The target is the crossover junction endodeoxyribonuclease RuvC from Bacteria candidate phyla, and the binder is a 63-residue minibinder.

Target sequence: MKNNPIIIGIDPGYDRVGLAIGQKDGQNWQIMAHACIQTDKKAHLFARYAQIAEELEKLILKYKVTEAGIESLFWFKNKSTALDVSEARGIIIATLLRQGIKISEYTPLQIKQSLTGYGRADKKAVEKMVRMELTLEGKIIDDTIDALATMICHECSRKLKL

Starting binder sequence: SEFERRMRELAALLRAAKEAGTEEAREALVKLRTEYRRAFFEGLMAGEENNDYYANEYRRILN

Modelled complex:
């Protein structure tokens, strides 16, 4: 039996990018990494873009990632924040494409539905569902919960998109 | 409580399916995992505060 792909889940932000890397083996997950790329808000914008691209590429190559799930930009509650996130998403997507990674986008609703069966959940409930699905015993970095959720959502959805 | 009864019932079914190891049991496990997660989430939304035990039980059964 062929191994499932190594998946990266990405929660894009302009100064904090959450990411999670894992592989589902049967009914269980093997979590390879979860991290937050934090850029210096005082650094020149182009240097921040470069940092995101460089750190992401290193992780992709290190863990041999082949598929990515990323939260869609469909949610625009704050227009200035949406522009900043859009720029960071562009850098992330370009980095993924240059590495030949298959990208799928998911709305917050889709992500929450994959975890709970419902489209609504608060942060605490999302964390509990992530911890339950991933069977993690160790500490999870709070900034990576949404990336872990996106990773789970992509695994659940990937076969339907073939 | 109703939450506790439901979770205990689902846990017993999960354990039985995991232990059986047959093709039918593997198919049932997929459905039972979904039902367990849904029931657990419904308990969270209803304010059930002593839920950590059932999250841990899910992980123990499936590992």
């Amino acid at each position: 039996m062929k191994n499932n792909p190594i998946i990266i889940g990405i929660d894009p932000g302009y100064d904090r990018v959450g990411l999670a890397i894992g592989q589902k083996d049967g009914q269980n997950w093997q979590i390879m990494a979860h991290a937050c790329i934090q850029t210096d808000k005082k650094a020149h914008l182009f240097a921040r873009y470069a940092q995101i691209a460089e750190e992401l590429e290193k992780l992709i190559l290190k863990y041999k990632v082949t598929e990515a799930g990323i939260e869609s930009l469909f949610w625009f509650k704050n227009k200035s924040t949406a522009l900043d996130v859009s720029e960071a998403r562009g850098i992330i997507i370009a980095t993924l494409l240059r590495q030949g990674i298959k990208i799928s986008e998911y709305t917050p609703l889709q992500i929450k539905q994959s975890l709970t069966g419902y489209g609504r959940a608060d942060k605490k409930a999302v964390e509990k569902m992530v911890r339950m699905e991933l069977t993690l015993e160790g500490k999870i970095i709070d900034d990576t919960i949404d990336a872990l959720a996106t990773m789970i959502c992509h695994e659940c959805s990937r076969k339907l998109k073939l | 409580s109703e939450f506790e009864r439901r979770m205990r019932e689902l846990a017993a079914l999960l354990r039985a399916a995991k232990e059986a190891g047959t093709e039918e049991a593997r198919e049932a496990l997929v459905k039972l995992r979904t039902e367990y997660r849904r029931a657990f989430f419904e308990g969270l939304m209803a304010g059930e505060e002593n839920n950590d035990y059932y999250a841990n039980e899910y992980r123990r059964i499936l590992n």

Every structure and every binding outcome described here was computed, not measured, and experiments might disagree.

The first variant carried two changes to the starting design: F40N in the binder's helix 2 and R59E in its helix 3. It is expected to be a weaker binder, so the starting design stayed the working design. There, Phe40 lay against the target's Met129 and Met132, while Arg59 touched Met132 and Thr135. The model did not settle on a reliable placement for either new side chain. A likely reason is that polar Asn40 offers the methionines less greasy surface than Phe does, though the two changes were not separated.

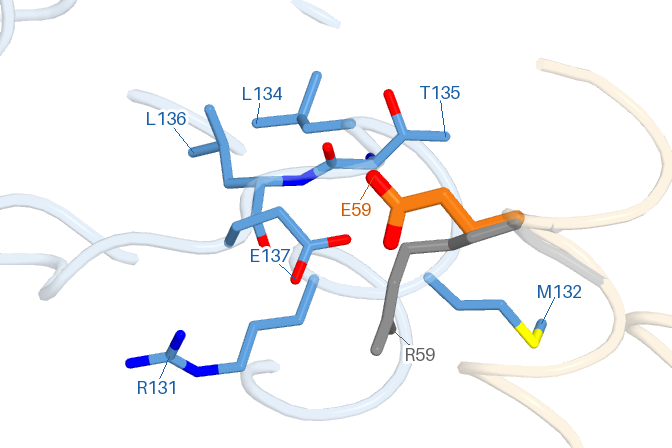
R59E, with the old side chain in gray, the new one in orange and target residues including Met132, Thr135 and Glu137 in blue, the variant being laid onto the earlier design's pose. The close-ups each come from a single predicted structure, whose polar contacts are dashed; the text goes by what most predictions agree on, which may be fewer bonds.

V30A and F41M in helix 2 and A55L in helix 3 came together in the next variant. Predicted affinity increased greatly, and all three changes were carried forward. Met41 kept Phe41's contacts with the target's Thr116, Tyr118 and Met129, trading Ala121 for Ala125. Leu55 reached Lys128 and Arg131 as well as Met132, which was all Ala55 had touched, and Ala30 made fuller contact with Gln27 than Val30 had. Arg37 lost its salt bridge with Glu133, and Glu42 its hydrogen bond to Tyr118. The larger nonpolar side chain at 55 may have helped, but the gain belongs to the set.

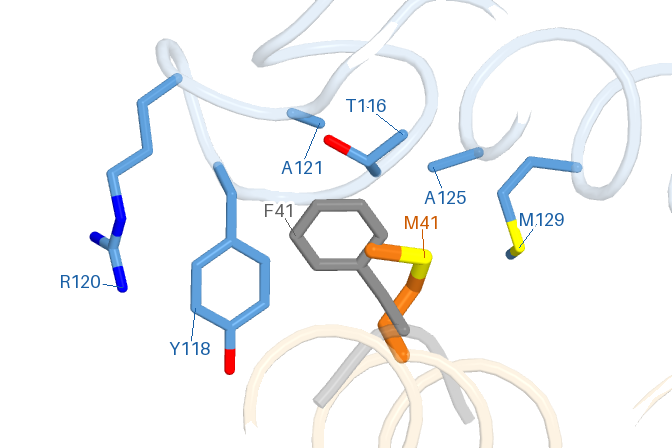
F41M beside target residues including Thr116, Tyr118, Ala125 and Met129.

Y36R in helix 2 and D52E in helix 3 made up the following variant. It is expected to be a far weaker binder, and the working design stood. Tyr36 had rested on the target's Met132, and Asp52 had formed a salt bridge with Lys128. Neither replacement was placed with confidence. Arg36 probably suits Met132 less well, being charged where Tyr is aromatic. Glu52 keeps the negative charge, so charge alone does not explain any part it played.

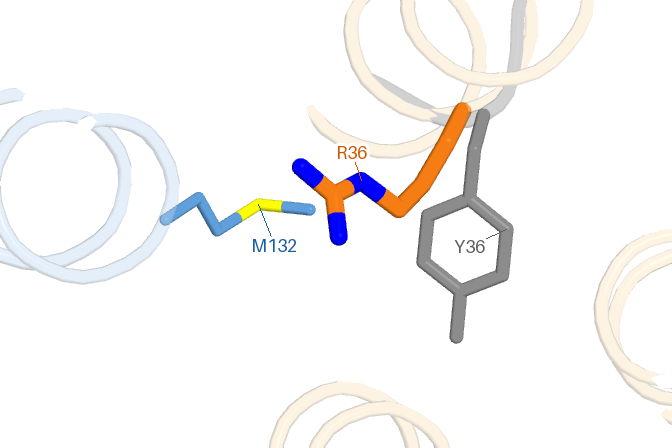
Y36R near the target's Met132, with the variant laid onto the earlier design's pose.

Another pair was F40I in helix 2 with R59K in helix 3. Predicted affinity decreased sharply, and neither change was kept. In the working design, Phe40 covered the target's Lys128, Met129 and Met132, and Arg59 lay against Thr135. The positions of Ile40 and Lys59 could not be trusted. Ile is nonpolar like Phe but smaller and not aromatic, so it may have covered this patch less fully; the pairing leaves that unproven.

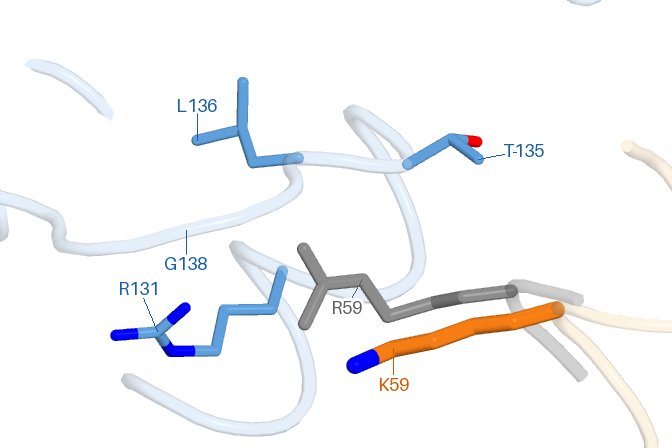
R59K near target residues including Arg131, Thr135 and Leu136.

Next came R37I in helix 2, with N51H and R59G in helix 3. This variant is expected to be a weaker binder, and it was set aside. Ile37 kept Met132 but gave up Met129. His51 held the hydrogen bond to the target's Lys128 and added further contact with it. Gly59 lost Arg59's hold on Thr135 and only grazed Glu137. New hydrogen bonds to Gln27, from Ala30's backbone and from Thr34, did not rescue the prediction. Losing the whole side chain at 59 probably hurt, but the three changes cannot be ranked.

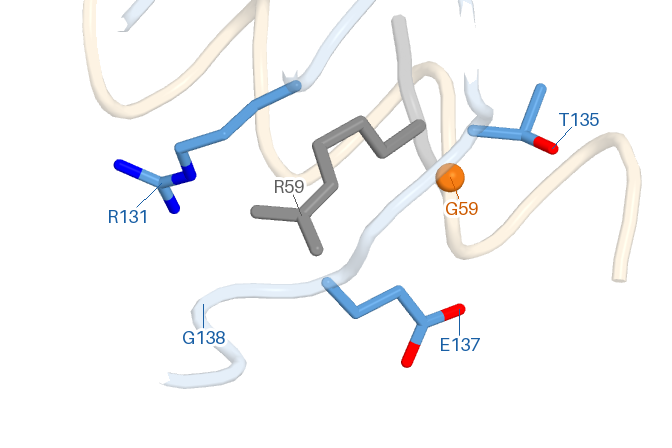
R59G near target residues including Thr135 and Glu137.

T22S in a loop, A30V in helix 2 and L55F in helix 3 were then combined. Predicted affinity decreased, and the working design was left as it was. Residue 22 had no lasting contact with the target before or after. Val30 still met Gln27, and Phe55 still covered Lys128, Arg131 and Met132. Arg37 even regained its salt bridge with Glu133, while Tyr58 lost Thr135. These contacts do not clearly explain the result.

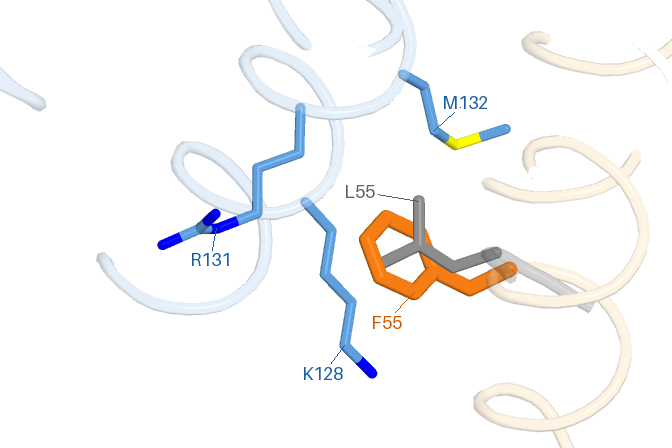
L55F beside the target's Lys128, Arg131 and Met132.

M41Y in helix 2 was joined by R59F in helix 3. The result is expected to be a much weaker binder, so Met41 and Arg59 remained. Met41 had touched the target's Thr116, Tyr118, Ala125 and Met129, and Arg59 had touched Thr135. No dependable position emerged for either aromatic replacement. Tyr brings a polar hydroxyl to a largely nonpolar contact, which may be part of the problem.

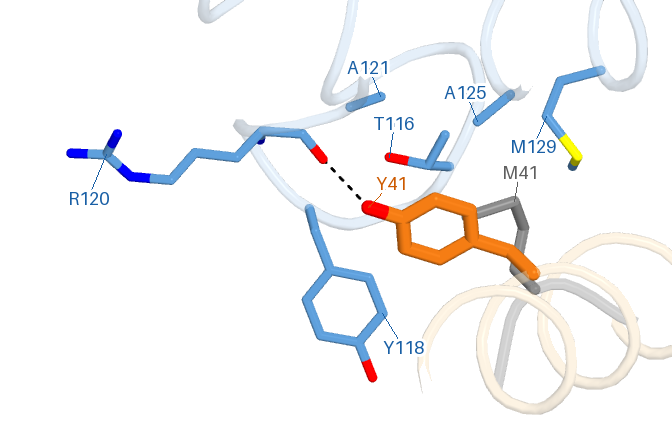
M41Y near target residues including Thr116, Tyr118, Ala125 and Met129.

In helix 3, Y58M and R59E were tried side by side. Predicted affinity fell by a large margin, and the pair was dropped. Met58 kept the target's Met132 but lost Thr135. Glu59 still touched Thr135 and also met Glu137, placing two negative charges close together. That repulsion is a plausible cause. Arg33 also exchanged its hydrogen bond to the backbone of Gln27 for one to Thr135.

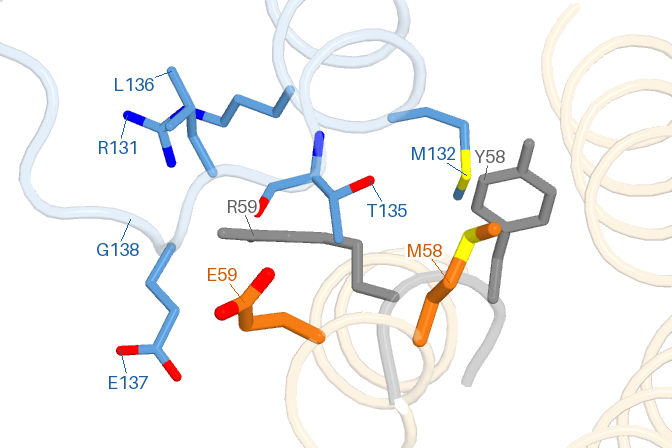
Y58M and R59E near target residues including Met132, Thr135 and Glu137.

R33E and L44F, both in helix 2, formed the next variant. It is predicted to bind far more weakly, and the working design did not change. Arg33 had lain against the target's Gln27, with hydrogen bonds to that residue's backbone and to Asn28; Leu44 had touched Ala125. The model gave no trustworthy placement for Glu33 or Phe44. Reversing the charge at 33 and enlarging the side chain at 44 are both possible causes, and the test does not separate them.

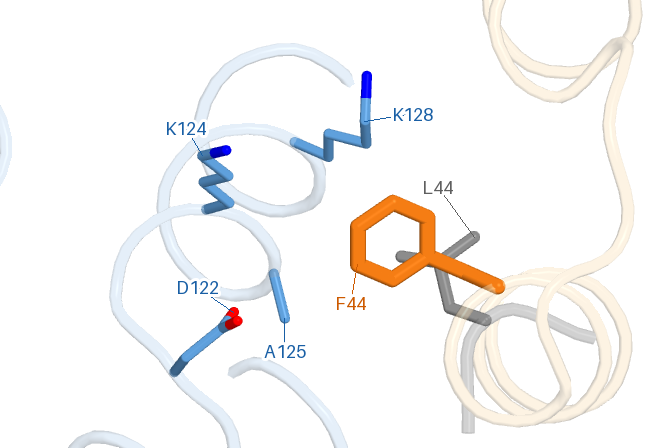
L44F near target residues including Ala125 and Lys128.

R37F in helix 2 came with R59Q in helix 3. Again the variant is expected to be a far weaker binder, and both arginines stayed. Arg37 had been in contact with the target's Met129 and Met132, and Arg59 with Thr135. Neither new side chain could be located reliably. Both changes remove a positive charge from a region that includes the target's Glu133 and Glu137, which may matter here.

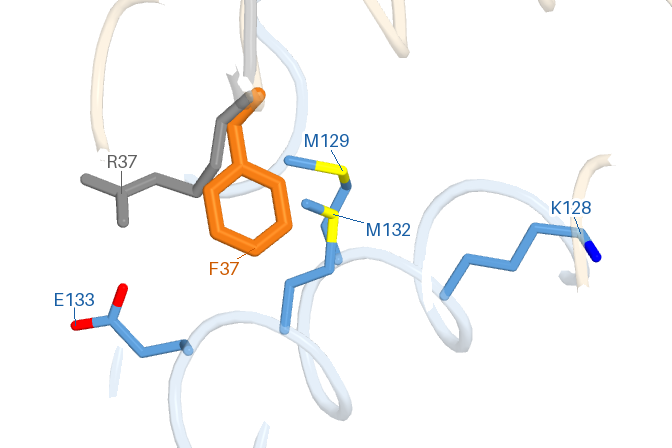
R37F near target residues including Met129, Met132 and Glu133, with the variant laid onto the earlier design's pose.

Two helix 2 changes followed, R37K and L44V. Predicted affinity increased, and the variant became the working design. Lys37 kept the target's Met129, gave up Met132 and formed a salt bridge with Glu133. Val44 made only slight contact with Ala125 and Lys128, less than Leu44 had made with Ala125, while Met45 gained Ala121. The opposite charges of Lys37 and Glu133 offer a likely reason, though L44V may have contributed.

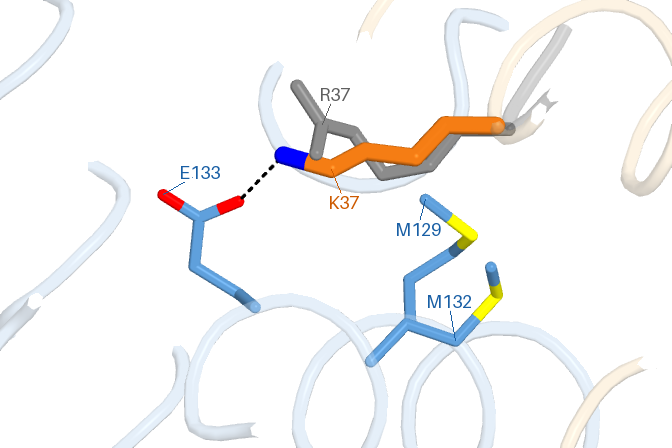
R37K beside the target's Met129, Met132 and Glu133.

F40E and E42S in helix 2 were combined with R59L in helix 3. This is expected to be a much weaker binder, and none of the three was retained. Phe40 had covered the target's Lys128 and Met132; Glu42 had only brushed Tyr118, and Arg59 had only brushed Arg131 and Leu134. All three replacements lacked a dependable position. Putting a charged side chain where an aromatic one met Met132 is the likeliest fault, but that remains an inference.

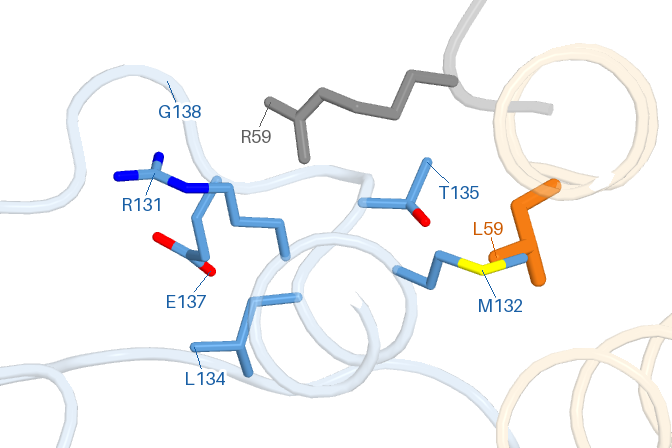
R59L near target residues including Arg131, Leu134 and Thr135, with the variant laid onto the earlier design's pose.

V44L restored the original leucine in helix 2, alongside R59K in helix 3. Predicted affinity decreased, so Val44 and Arg59 stayed. Leu44 made fuller contact with the target's Ala125 and Lys128, and Lys59 gained Thr135, but Met45 lost Ala121. More contact at the changed positions did not bring a better prediction, and the contacts give no firm reason why.

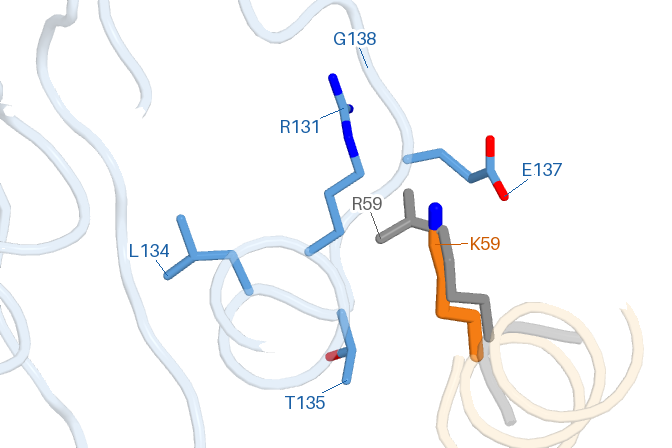
R59K near target residues including Arg131, Leu134 and Thr135.

R33L and M45Q in helix 2 were tested with Y58L in helix 3. The trio is expected to bind far more weakly, and the working design was kept. It lost the modelled certainty of three contact points: Arg33 at the target's Gln27 and Asn28, Met45 at Tyr118, Arg120 and Ala121, and Tyr58 at Met132. Leu33 cannot form Arg33's side-chain hydrogen bonds, which probably counted against it, but no single change can be blamed.

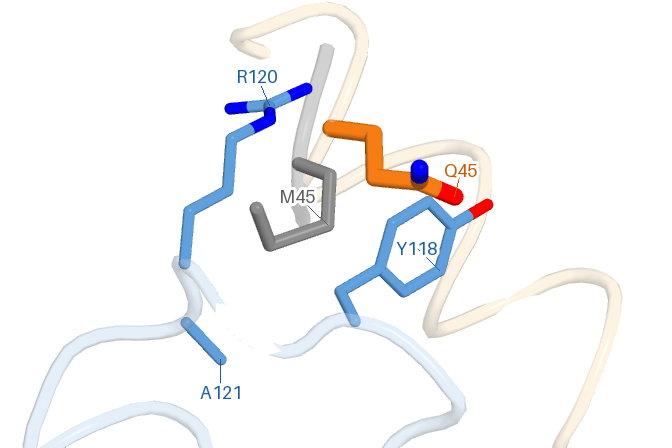
M45Q near the target's Tyr118, Arg120 and Ala121, with the variant laid onto the earlier design's pose.

Helix 3 then received N51P and L62Y. The variant is expected to be a weaker binder and was not adopted. Asn51 had made a hydrogen bond to the target's Lys128; Pro51 made only slight contact there. Tyr62 gained a faint touch on Thr135, where Leu62 had no lasting contact. Proline's side chain cannot hydrogen-bond, so the lost link to Lys128 is a reasonable explanation.

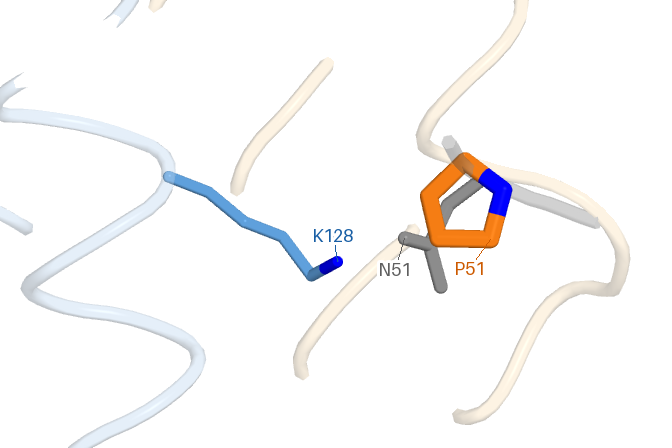
N51P beside the target's Lys128.

M41F in helix 2, paired with R59K in helix 3, was another variant. Predicted affinity decreased greatly, and Met41 and Arg59 were kept. Phe41 still met the target's Thr116, Tyr118 and Met129 but lost Ala125. Lys59 only skimmed Leu136. Contacts also disappeared between Ala30 and Gln27, Lys37 and Met129, and Leu55 and Lys128. Phe's bulkier ring may fit less well than Met's side chain here, though R59K could share the blame.

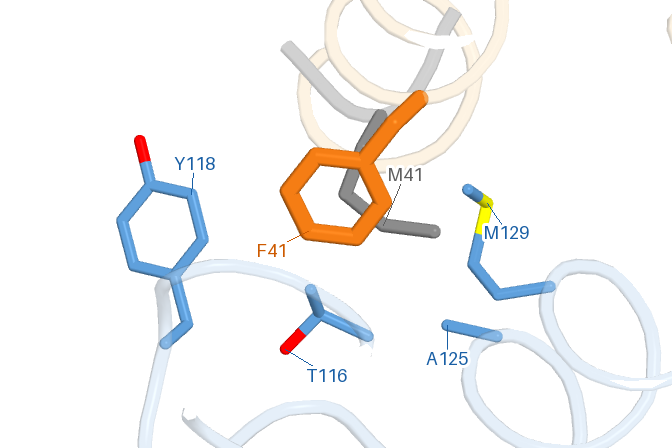
M41F beside the target's Thr116, Tyr118, Ala125 and Met129.

Two loop positions were changed together, E49P and N63L. Predicted affinity increased, and both changes entered the working design. Residue 49 had no lasting contact with the target in either form. At 63, Asn had touched Thr135, whereas Leu met Leu136. Arg59 gained a hydrogen bond to the backbone of Thr135, and Leu55 lost Lys128. Nonpolar Leu63 meeting nonpolar Leu136 is a plausible benefit; the contacts are silent on what Pro49 did.

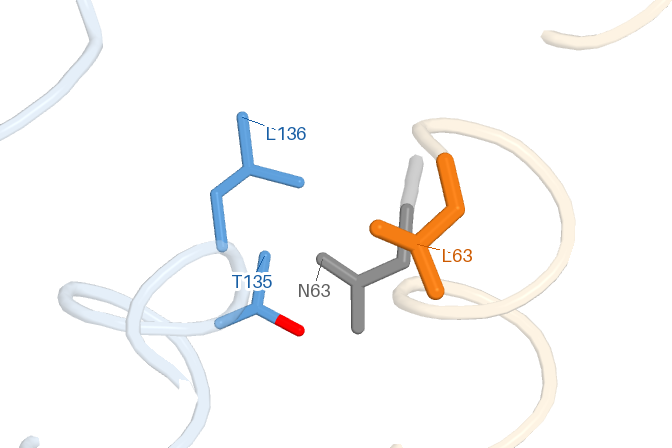
N63L beside the target's Thr135 and Leu136.

D52P and Y58V were both placed in helix 3. The variant is expected to be a far weaker binder, and the working design was unchanged. Asp52 had formed a salt bridge with the target's Lys128, and Tyr58 had covered Met132 and Thr135. Neither replacement was positioned reliably. Pro52 has no charge to offer Lys128, which may explain part of the loss.

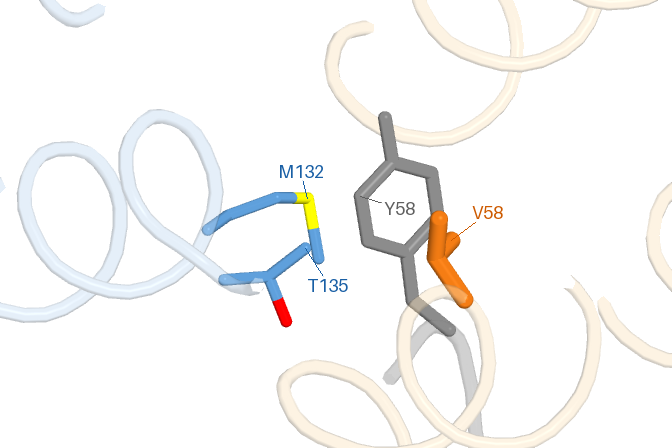
Y58V near the target's Met132 and Thr135, with the variant laid onto the earlier design's pose.

The best design overall was therefore the one carrying V30A, R37K, F41M, L44V, E49P, A55L and N63L, and it is expected to be a far stronger binder than the starting design.

Final binder sequence: SEFERRMRELAALLRAAKEAGTEEAREALAKLRTEYKRAFMEGVMAGEPNNDYYLNEYRRILL

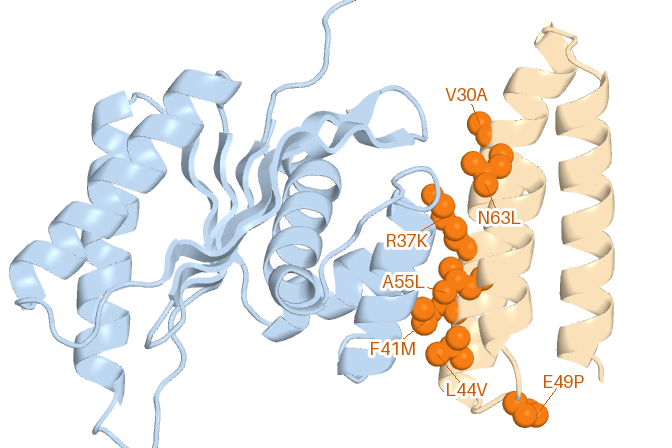
The whole final complex, with the target in pale blue, the binder in pale orange and the side chains that differ from the start as orange spheres.

For this target, the predictions favor a nonpolar center edged with well-placed charges. On helix 2, Phe40 covers the target's Lys128 and Met132, and Asn, Ile and Glu all fared worse there, each alongside other changes. Position 41 favors Met over Phe, Tyr or the original Phe pairing, again never tested alone. Met45 serves Tyr118 and Ala121, and Tyr36 serves Met132; the variants with Gln45 or Arg36 did much worse. At 44, small Val did better in company than Leu or Phe, even with little contact.

The edges call for charge and hydrogen bonding. Arg33 suits Gln27 and Asn28, while Lys37 can pair with Glu133; Ile and Phe at 37 came with losses. On helix 3, Asp52 faces Lys128, and even Glu was no safe substitute in the one pairing tried. Asn51 also bonds to Lys128, and His kept that bond without a better overall prediction.

Farther along helix 3, Leu55 and Tyr58 cover Met132, with Leu55 also reaching Arg131 and Tyr58 reaching Thr135. Arg59 hydrogen-bonds to the backbones of Thr135 and Glu137. Every variant that replaced Arg59 was predicted to be weaker, Lys included, but each carried another change, so the evidence is consistent without being isolated. A nonpolar residue at 63 can meet Leu136.

The predictions advise against acidic side chains near Glu133 and Glu137, polar or charged replacements over the methionines, and proline at 51 or 52. They also warn against judging a change by contact alone: Leu44 touched more than Val44, and Phe55 touched as much as Leu55, yet the variants that introduced them were predicted to be weaker.